Editing an antibody Fv against an LpdD-like protein

The target is an LpdD-like chaperone-like domain-containing protein from Methanosarcinaceae.

Target sequence, possibly a single domain (residues unprefixed): MIQITRKVGRAELILDAKKLGNDYLLTLMGGKEHAGAVAVGVFDEKSQRASSSVISLPGHREEQIALQGARHVSKATRQTTVFIVGIHLDDITPEEIRDTISVSDEMVKSFITFYERSNNTVGEKK

Starting Fv (heavy chain H:, light chain L:, each numbered sequentially): VH: EVQLVESGGGVVQPGRSLRLSCAASGFTFSRRWMHWVRQAPGRGLEWVAVINSGGDKTHYVDSVKGRFTISRDNSKNTLYLQMNSLRAEDTAVYFCASESTSKKDDRDYWGQGTLVTVSS VL: DIQMTQSPSSLSASVGDRVTITCRASQSISKLLNWYQQKPGKAPNLLIFAASKLHSGVPSRFSGSGSGTEFTLTISSLQPEDFAAYYCLQFLEEPLTFGQGTRLEIK

The predicted pose of the binder on its target:
């Protein structure tokens, strides 16, 4: 399990990643913890494309973050991704919403870089 | 036997350029992420840049972004660092290194370093 | 960026002493921290991988522990050849960051 943390104004976003065999479970939480959206990303070896589906609670912005993040992680890992997003800030402003989406995308990209670097091992040696 | 041998260091004036090379042997260079790490005289280690195995993804420490370019030629087993607009604070011994991972007892490989001195 | 704060900055000890060096991360890095030894004029050498995994060929008097934000390198019985600088490195996120180092001097 690894954890990536970012501060976004008054909030702290925490991305956790855990292996499920070769697949991944990611959670992104901020403010009041909850399950706002759950997305599943999949990769199709034949088409070389990733796609994702999402189930959301009465939340709105988490759906976009979950859907895009799950797809991006599945594209990079070529594996299934479960991505749970719960971000809640009282009286959130449009600027805070925009910043949260942007930082969430950066955090997912940072995880992808870590994944790619970790799977660049020689694997034998020694 | 694994070897990483840096070259191209020297004394240059601020604002000038240098290109460092790192010749690799004894391992599958094309499958490893490669790093540059520097150490100013009498100071600690500072990570500078990384390039993935395919050469299409790079990352840099903020102080060198826009001035330094990491690259590689897998057909020649060679890593490069193009350093433009050099500043006095870039004075350091520059090491090339191959990244360890979290998977198992994988090793870092390090060169002996090459000295870059930036002074008027 | 993840800051690594290493302490002490320098340390004098006698052969046979138990020595500890610590690193603190500005945010959780799980166990994604390496320890390196660097002797004067040489490249660094890996001692401990991923907080606690002793690297091949490293004497068993070296050990590492920690997770999250606090990490410790321990030398259980100091030897003359342990005179060196020691660095931690976090490898969770770019930029990868070293602690500022600890210079260990043998009395």
């Amino acid at each position: 399990m690894i954890q990536i943390t970012r501060k976004v104004g008054r909030a702290e976003l925490i991305l956790d990643a855990k292996k499920l065999g070769n697949d991944y479970l990611l959670t992104l939480m901020g403010g009041k913890e909850h399950a706002g959206a759950v997305a599943v990303g999949v990769f199709d070896e034949k088409s070389q494309r990733a796609s994702s589906s999402v189930i959301s609670l009465p939340g709105h912005r988490e759906e976009q973050i979950a859907l895009q993040g799950a797809r991006h992680v599945s594209k990079a890992t070529r594996q299934t991704t479960v991505f749970i997003v719960g971000i809640h800030l009282d009286d959130i402003t449009p600027e805070e919403i925009r910043d949260t989406i942007s930082v969430s995308d950066e955090m997912v990209k940072s995880f992808i870089t870590f994944y790619e670097r970790s799977n660049n091992t020689v694997g034998e040696k020694k | 036997e694994v070897q990483l041998v840096e070259s191209g260091g020297g004394v240059v004036q601020p604002g000038r350029s240098l290109r460092l090379s790192c010749a690799a042997s004894g391992f599958t260079f094309s499958r490893r992420w490669m790093h540059w790490v520097r150490q100013a005289p009498g100071r600690g280690l500072e990570w500078v840049a990384v390039i993935n195995s395919g050469g299409d993804k790079t990352h840099y420490v903020d102080s060198v972004k826009g001035r330094f370019t990491i690259s590689r030629d897998n057909s020649k087993n060679t890593l490069y660092l193009q350093m433009n607009s050099l500043r006095a604070e870039d004075t350091a011994v520059y090491f090339c290194a191959s990244e360890s991972t979290s998977k198992k007892d994988d090793r870092d490989y390090w060169g002996q370093g090459t000295l870059v001195t930036v002074s008027s | 960026d993840i800051q690594m704060t290493q302490s002490p900055s320098s340390l004098s000890a006698s052969v046979g002493d138990r020595v500890t060096i610590t690193c603190r991360a500005s945010q959780s890095i799980s166990k994604l921290l390496n320890w390196y030894q660097q002797k004067p004029g040489k490249a660094p050498n890996l001692l401990i991988f991923a907080a606690s995994k002793l690297h091949s060929g490293v004497p068993s008097r070296f050990s590492g522990s920690g997770s999250g934000t606090e990490f410790t390198l321990t030398i259980s019985s100091l030897q003359p050849e342990d005179f060196a600088a020691y660095y931690c490195l976090q490898f969770l996120e770019e930029p990868l960051t070293f602690g500022q180092g600890t210079r260990l001097e043998i009395k």

All structures and effects described here were predicted by computer and judged at the binding interface, not measured.

The first mutant, H:R32→Y with H:S53→N, ranked higher than the starting design. In CDR-H2, H:S53 had only grazed N120, whereas the longer asparagine hydrogen-bonded to it and lay against G123. H:Y32 stayed as peripheral as the arginine, and H:K103 lost contact with N119. The asparagine's reach probably helped, although it was not tested alone. This mutant became the parent.

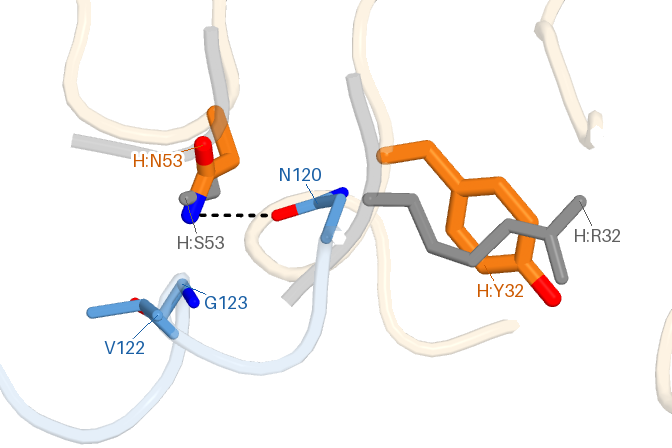
H:S53→N and H:R32→Y near N120, V122 and G123, with old side chains gray, new ones orange and target residues blue. Each close-up shows one of several predicted models, with close polar atoms joined by dashes; the description keeps to bonds found in a majority of the models.

The reversion H:N53→S, paired with L:L92→F, ranked far lower, and the complex could not be modelled reliably. Serine gave up the asparagine's reach, while phenylalanine may have crowded CDR-L3, where L:L92 had rested against I2 and I4 and hydrogen-bonded to R117 through its backbone.

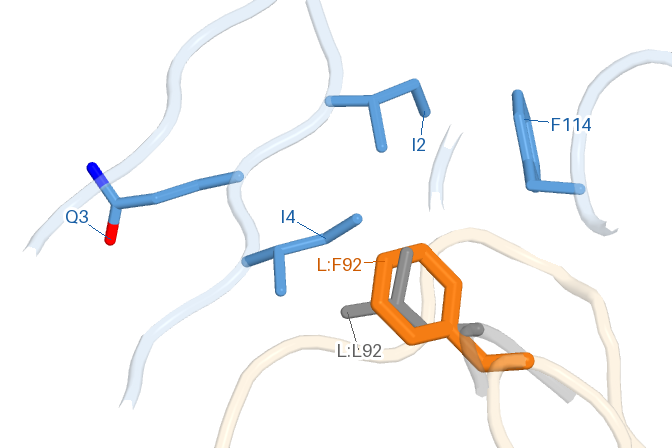
L:L92→F beside I2, Q3, I4 and F114.

Combining H:W33→E, H:N53→Q, L:Q27→D and L:S28→D was computed to be highly unfavorable, with no dependable binding geometry. H:W33 had spanned T113, E116, R117 and N120, so glutamate removed a broad aromatic surface and risked repelling E116. The edits also altered the side chains that had hydrogen-bonded to N120 and the T5 backbone.

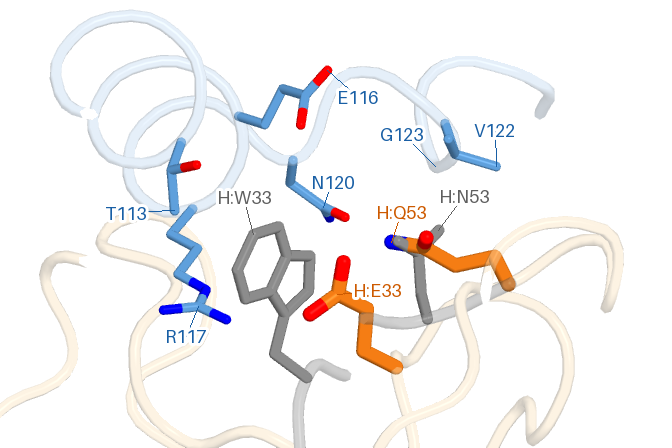
H:W33→E and H:N53→Q with T113, E116, R117, N120, V122 and G123.

A mutant carrying H:N53→F, H:K57→I, L:S28→D and L:L92→Y was far inferior by the score, its placement uncertain. The hydrophobic heavy-chain replacements could supply neither H:N53's hydrogen bond to N120 nor H:K57's salt bridge to E116. An aromatic ring at L:92 may have added to the problem.

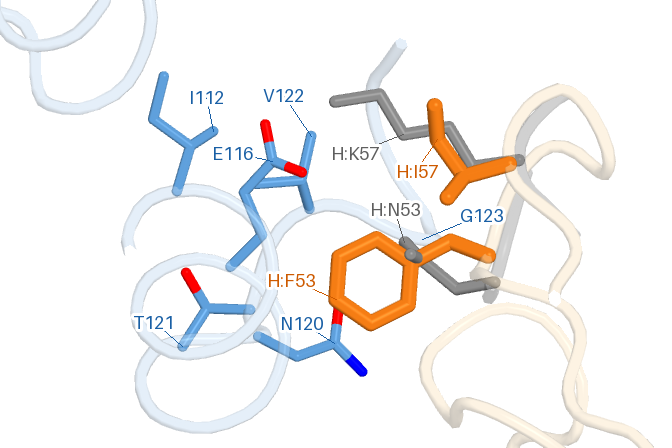
H:N53→F and H:K57→I overlaid on the parent's pose, near I112, E116 and N120 through G123.

With H:T28→I, H:H59→R, L:L32→M and L:F91→Y, the Fv was predicted to bind much more weakly. H:H59 had contacted T113, L:L32 had met F114, and the L:F91 backbone had hydrogen-bonded to R117. Longer side chains may have fitted poorly against this helix, but no trustworthy complex emerged to show it.

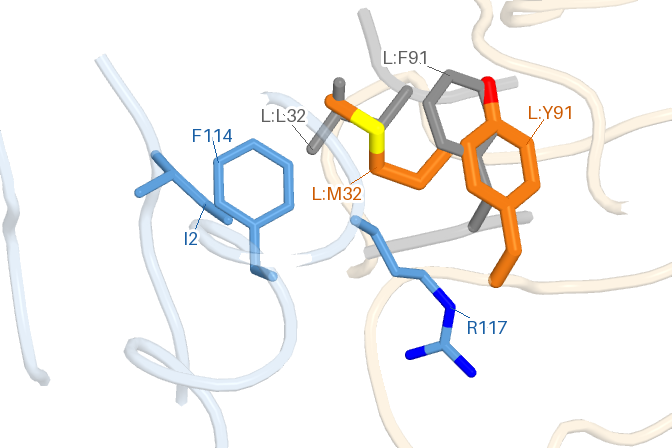
L:L32→M and L:F91→Y near I2, F114 and R117.

The pair H:E99→D and L:E94→P ranked about level with the parent. Proline gave up L:E94's salt bridge to R117, but H:D99 formed one where the parent's glutamate had simply leaned on that arginine. H:T101 also engaged F114, R117 and S118, while the L:S30 bond to M1 and the L:E93 contact with I4 disappeared. Gains apparently offset losses, and the parent was kept.

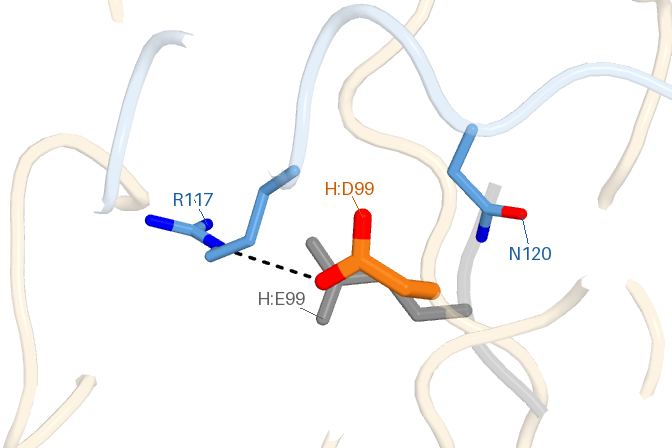
H:E99→D beside R117 and N120.

Together, H:N53→H, H:E99→L, H:T101→V and L:E94→P ranked lower. Histidine exchanged the N120 hydrogen bond for contact with V122, and H:V101 remained marginal. L:S30 gained a bond to the Q3 backbone, while L:E93 left I4. Neither H:L99 nor L:P94 could balance the charge of R117, a plausible cost.

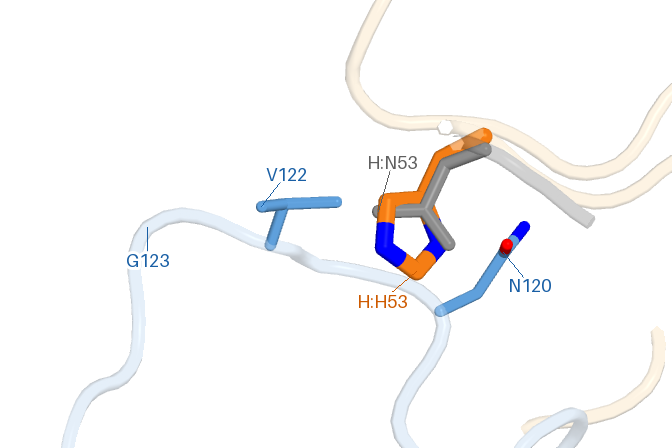
H:N53→H near N120, V122 and G123.

The mutant with L:L32→A and L:F91→G was predicted to bind more tightly. Alanine still reached F114, and glycine kept the hydrogen bond to R117, which needed only the backbone. L:L92 now met F114 too, and L:S30 bonded to the Q3 backbone. Trimming both side chains may have let the light-chain loops settle more snugly. This became the new parent.

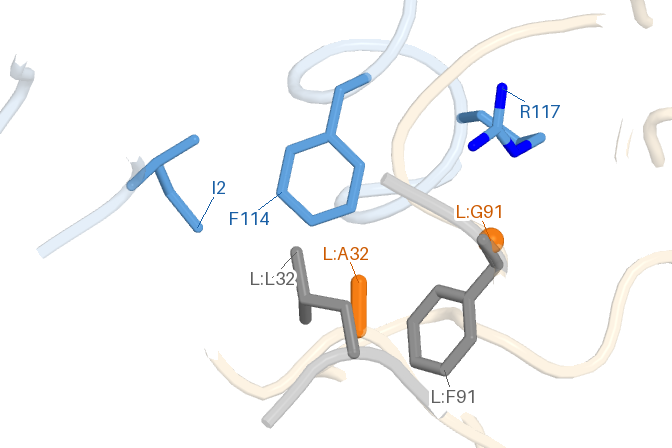
L:F91→G and L:L32→A with I2, F114 and R117.

Replacing neighboring CDR-L3 acids, L:E93→S and L:E94→V, was computed to be unfavorable. Serine preserved the hydrogen bond to S110 but lost the R6 salt bridge and the I4 contact, and valine made no lasting contact in place of the R117 bridge. L:L92 picked up I4, while L:S30 released M1. Lost charge pairing with the arginines was the likeliest explanation.

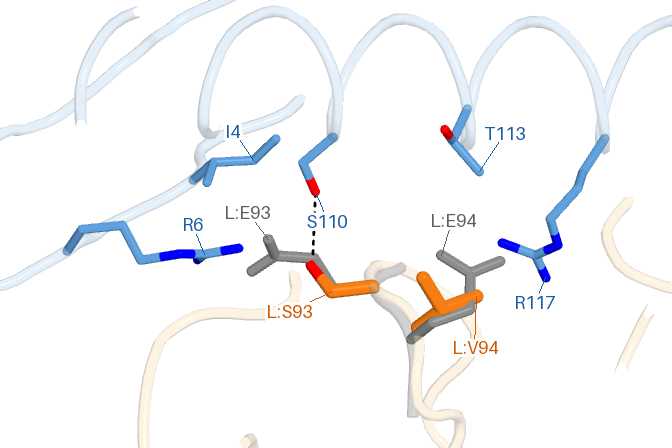
L:E93→S and L:E94→V among I4, R6, S110, T113 and R117.

The set H:D105→E, L:S30→Y, L:E94→R and L:L96→A ranked far lower and yielded no convincing complex. Small L:S30 had sat against I2, bonding to the backbones of M1 and Q3, where tyrosine might not fit. Arginine at L:94 also put a positive charge where R117 had found a negative partner. The other positions had contributed little direct contact.

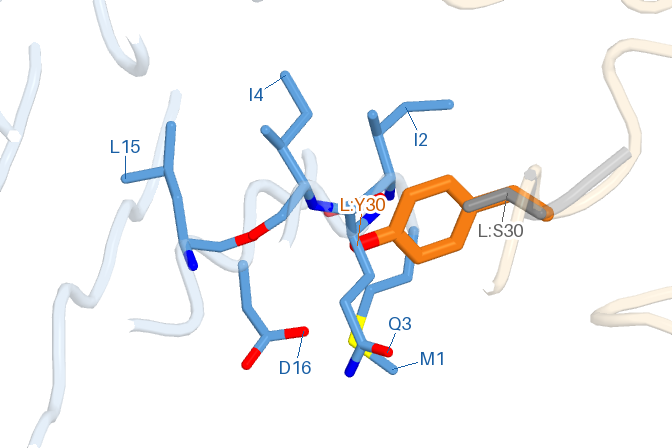
L:S30→Y overlaid on the parent's pose, near M1 through I4, L15 and D16.

A mutant combining H:K103→L and L:L96→I was predicted to bind far more weakly, with its orientation unresolved. The original residues had only brushed S118 and R117, respectively, so their contacts did not explain such a large drop.

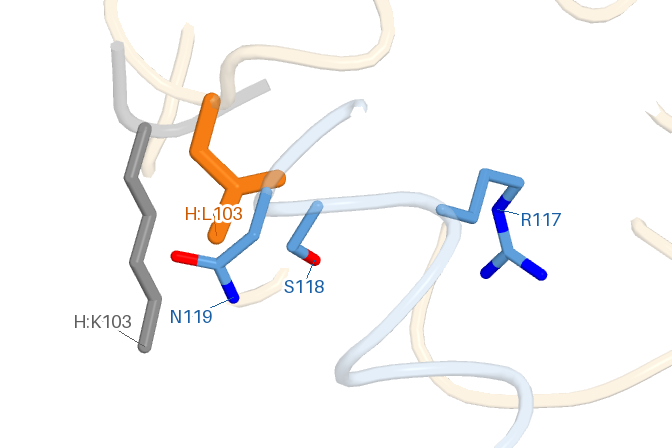
H:K103→L overlaid on the parent's pose, beside R117, S118 and N119.

Introducing tyrosines through L:S28→Y and L:L96→Y was also strongly unfavorable in the calculation, which found no reliable arrangement. L:S28 had been at the fringe of Q3, and L:L96 at the fringe of R117. Because position L:96 typically lies near the junction of the two antibody chains, an indirect effect on loop shape was possible.

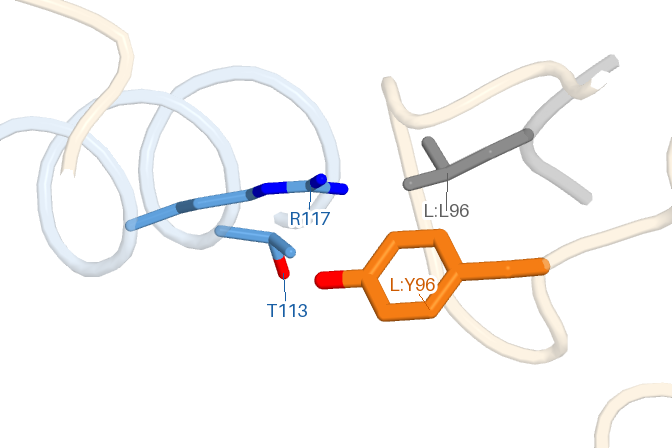
L:L96→Y near T113 and R117.

The edits L:L92→E and L:L96→N ranked much lower, again without a credible model of the complex. L:L92 had lain against I2 and F114, a nonpolar patch where burying a carboxylate would be costly. The simultaneous change at L:96 left the cause uncertain.

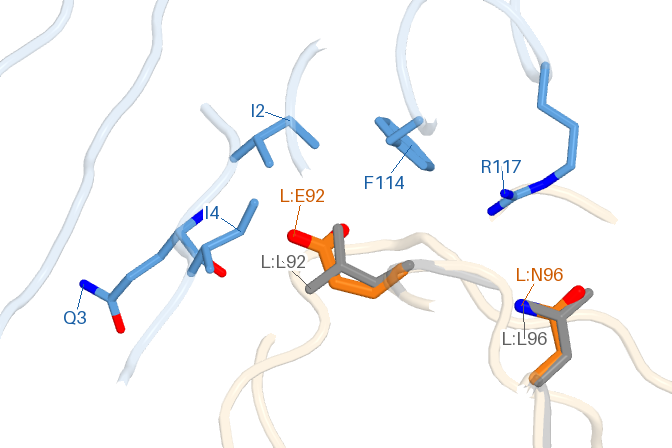
L:L92→E and L:L96→N overlaid on the parent's pose, with I2, Q3, I4, F114 and R117.

The combination of H:R31→F, H:H59→R, H:K103→Q and L:S28→G was inferior by the score. Phenylalanine traded a glancing contact with N120 for packing against G123, and H:R59 lost the histidine's faint contact with T113. H:Q103 and L:G28 stayed peripheral. These small shifts offered no clear reason for the decline.

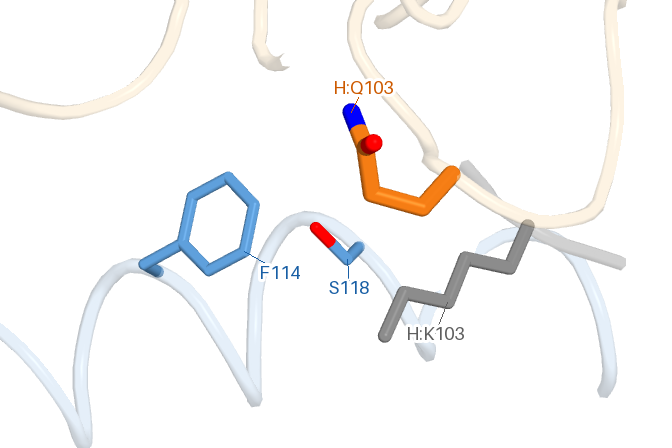
H:K103→Q beside F114 and S118.

Pairing L:L92→F with L:E94→N was computed to be very unfavorable, and the Fv's position was poorly defined. Neutral asparagine could not keep the R117 salt bridge. Each mutant with an aromatic at L:92 had now fared badly, suggesting limited room beside I2 and F114, though that change was never isolated.

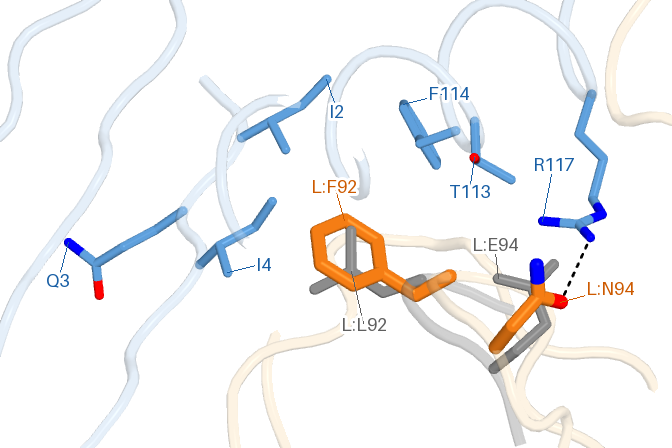
L:L92→F and L:E94→N with I2, Q3, I4, T113, F114 and R117.

The double edit H:E99→L and L:E94→P ranked far lower, with no well-defined complex. Both glutamates had formed salt bridges to R117 in this parent. Since proline at L:94 had been tolerated earlier alongside H:D99, R117 seemed to need at least one acidic partner.

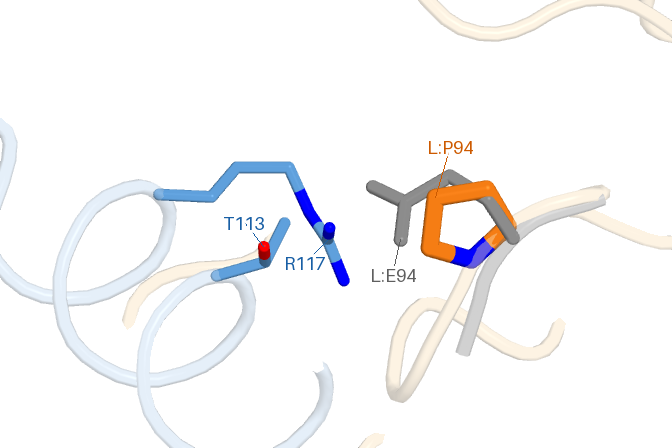
L:E94→P overlaid on the parent's pose, near T113 and R117.

The mutant bearing H:E99→L, H:K103→E, L:I29→V and L:H55→K ranked higher. None of the new side chains touched the target consistently, and H:E99's salt bridge was gone, but L:E94 still paired with R117. The Fv shifted, bringing H:T101 against R117 with hydrogen bonds to it and S118, while L:S30 let go of M1. The benefit probably came from this repositioning, which could not be assigned to any single edit.

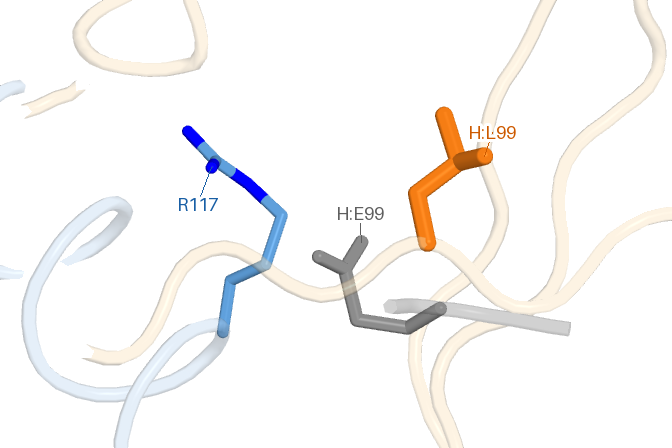
H:E99→L beside R117.

That mutant was the best design overall and ranked far higher than the start, with a confidently predicted interface. It carried H:R32→Y, H:S53→N, H:E99→L, H:K103→E, L:I29→V, L:L32→A, L:F91→G and L:H55→K.

Final sequence: VH: EVQLVESGGGVVQPGRSLRLSCAASGFTFSRYWMHWVRQAPGRGLEWVAVINNGGDKTHYVDSVKGRFTISRDNSKNTLYLQMNSLRAEDTAVYFCASLSTSEKDDRDYWGQGTLVTVSS VL: DIQMTQSPSSLSASVGDRVTITCRASQSVSKALNWYQQKPGKAPNLLIFAASKLKSGVPSRFSGSGSGTEFTLTISSLQPEDFAAYYCLQGLEEPLTFGQGTRLEIK

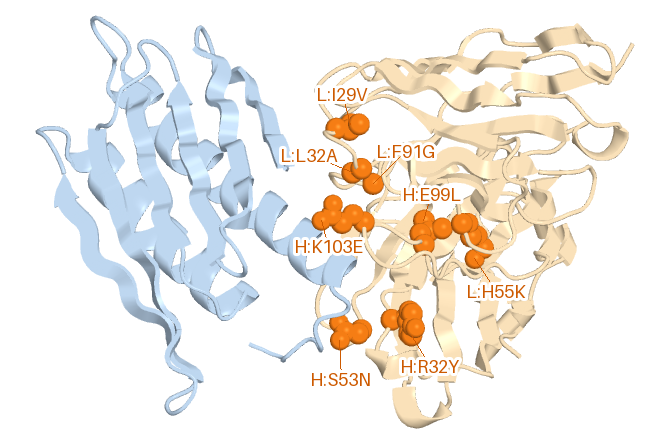
The whole final complex, with the target pale blue, the binder pale orange and side chains that differ from the start as orange spheres.

The predictions favored a binder spanning the target's N-terminal strand and the helix from S110 to S118. R117 was central, with an acid at L:94, backbone hydrogen bonds from L:91 and L:92, and a hydroxyl-bearing H:T101, which joined H:S102 in engaging S118. The preferred design also used a broad aromatic at H:33 across the helix, a base at H:57 for E116, and an acid at L:93 for R6 and S110. Polar L:Q27 and L:S30 bonded to the strand's backbone, while leucine at L:92 covered I2 and F114, with small residues nearby at L:32 and L:91. Asparagine at H:53 accompanied an early gain, though it was not among the final design's main contacts.

The predictions disfavored mutants that left R117 without an acidic partner, put aromatic or charged residues at L:92, or replaced L:L96. These edits always came in combination, so the lessons are inferences.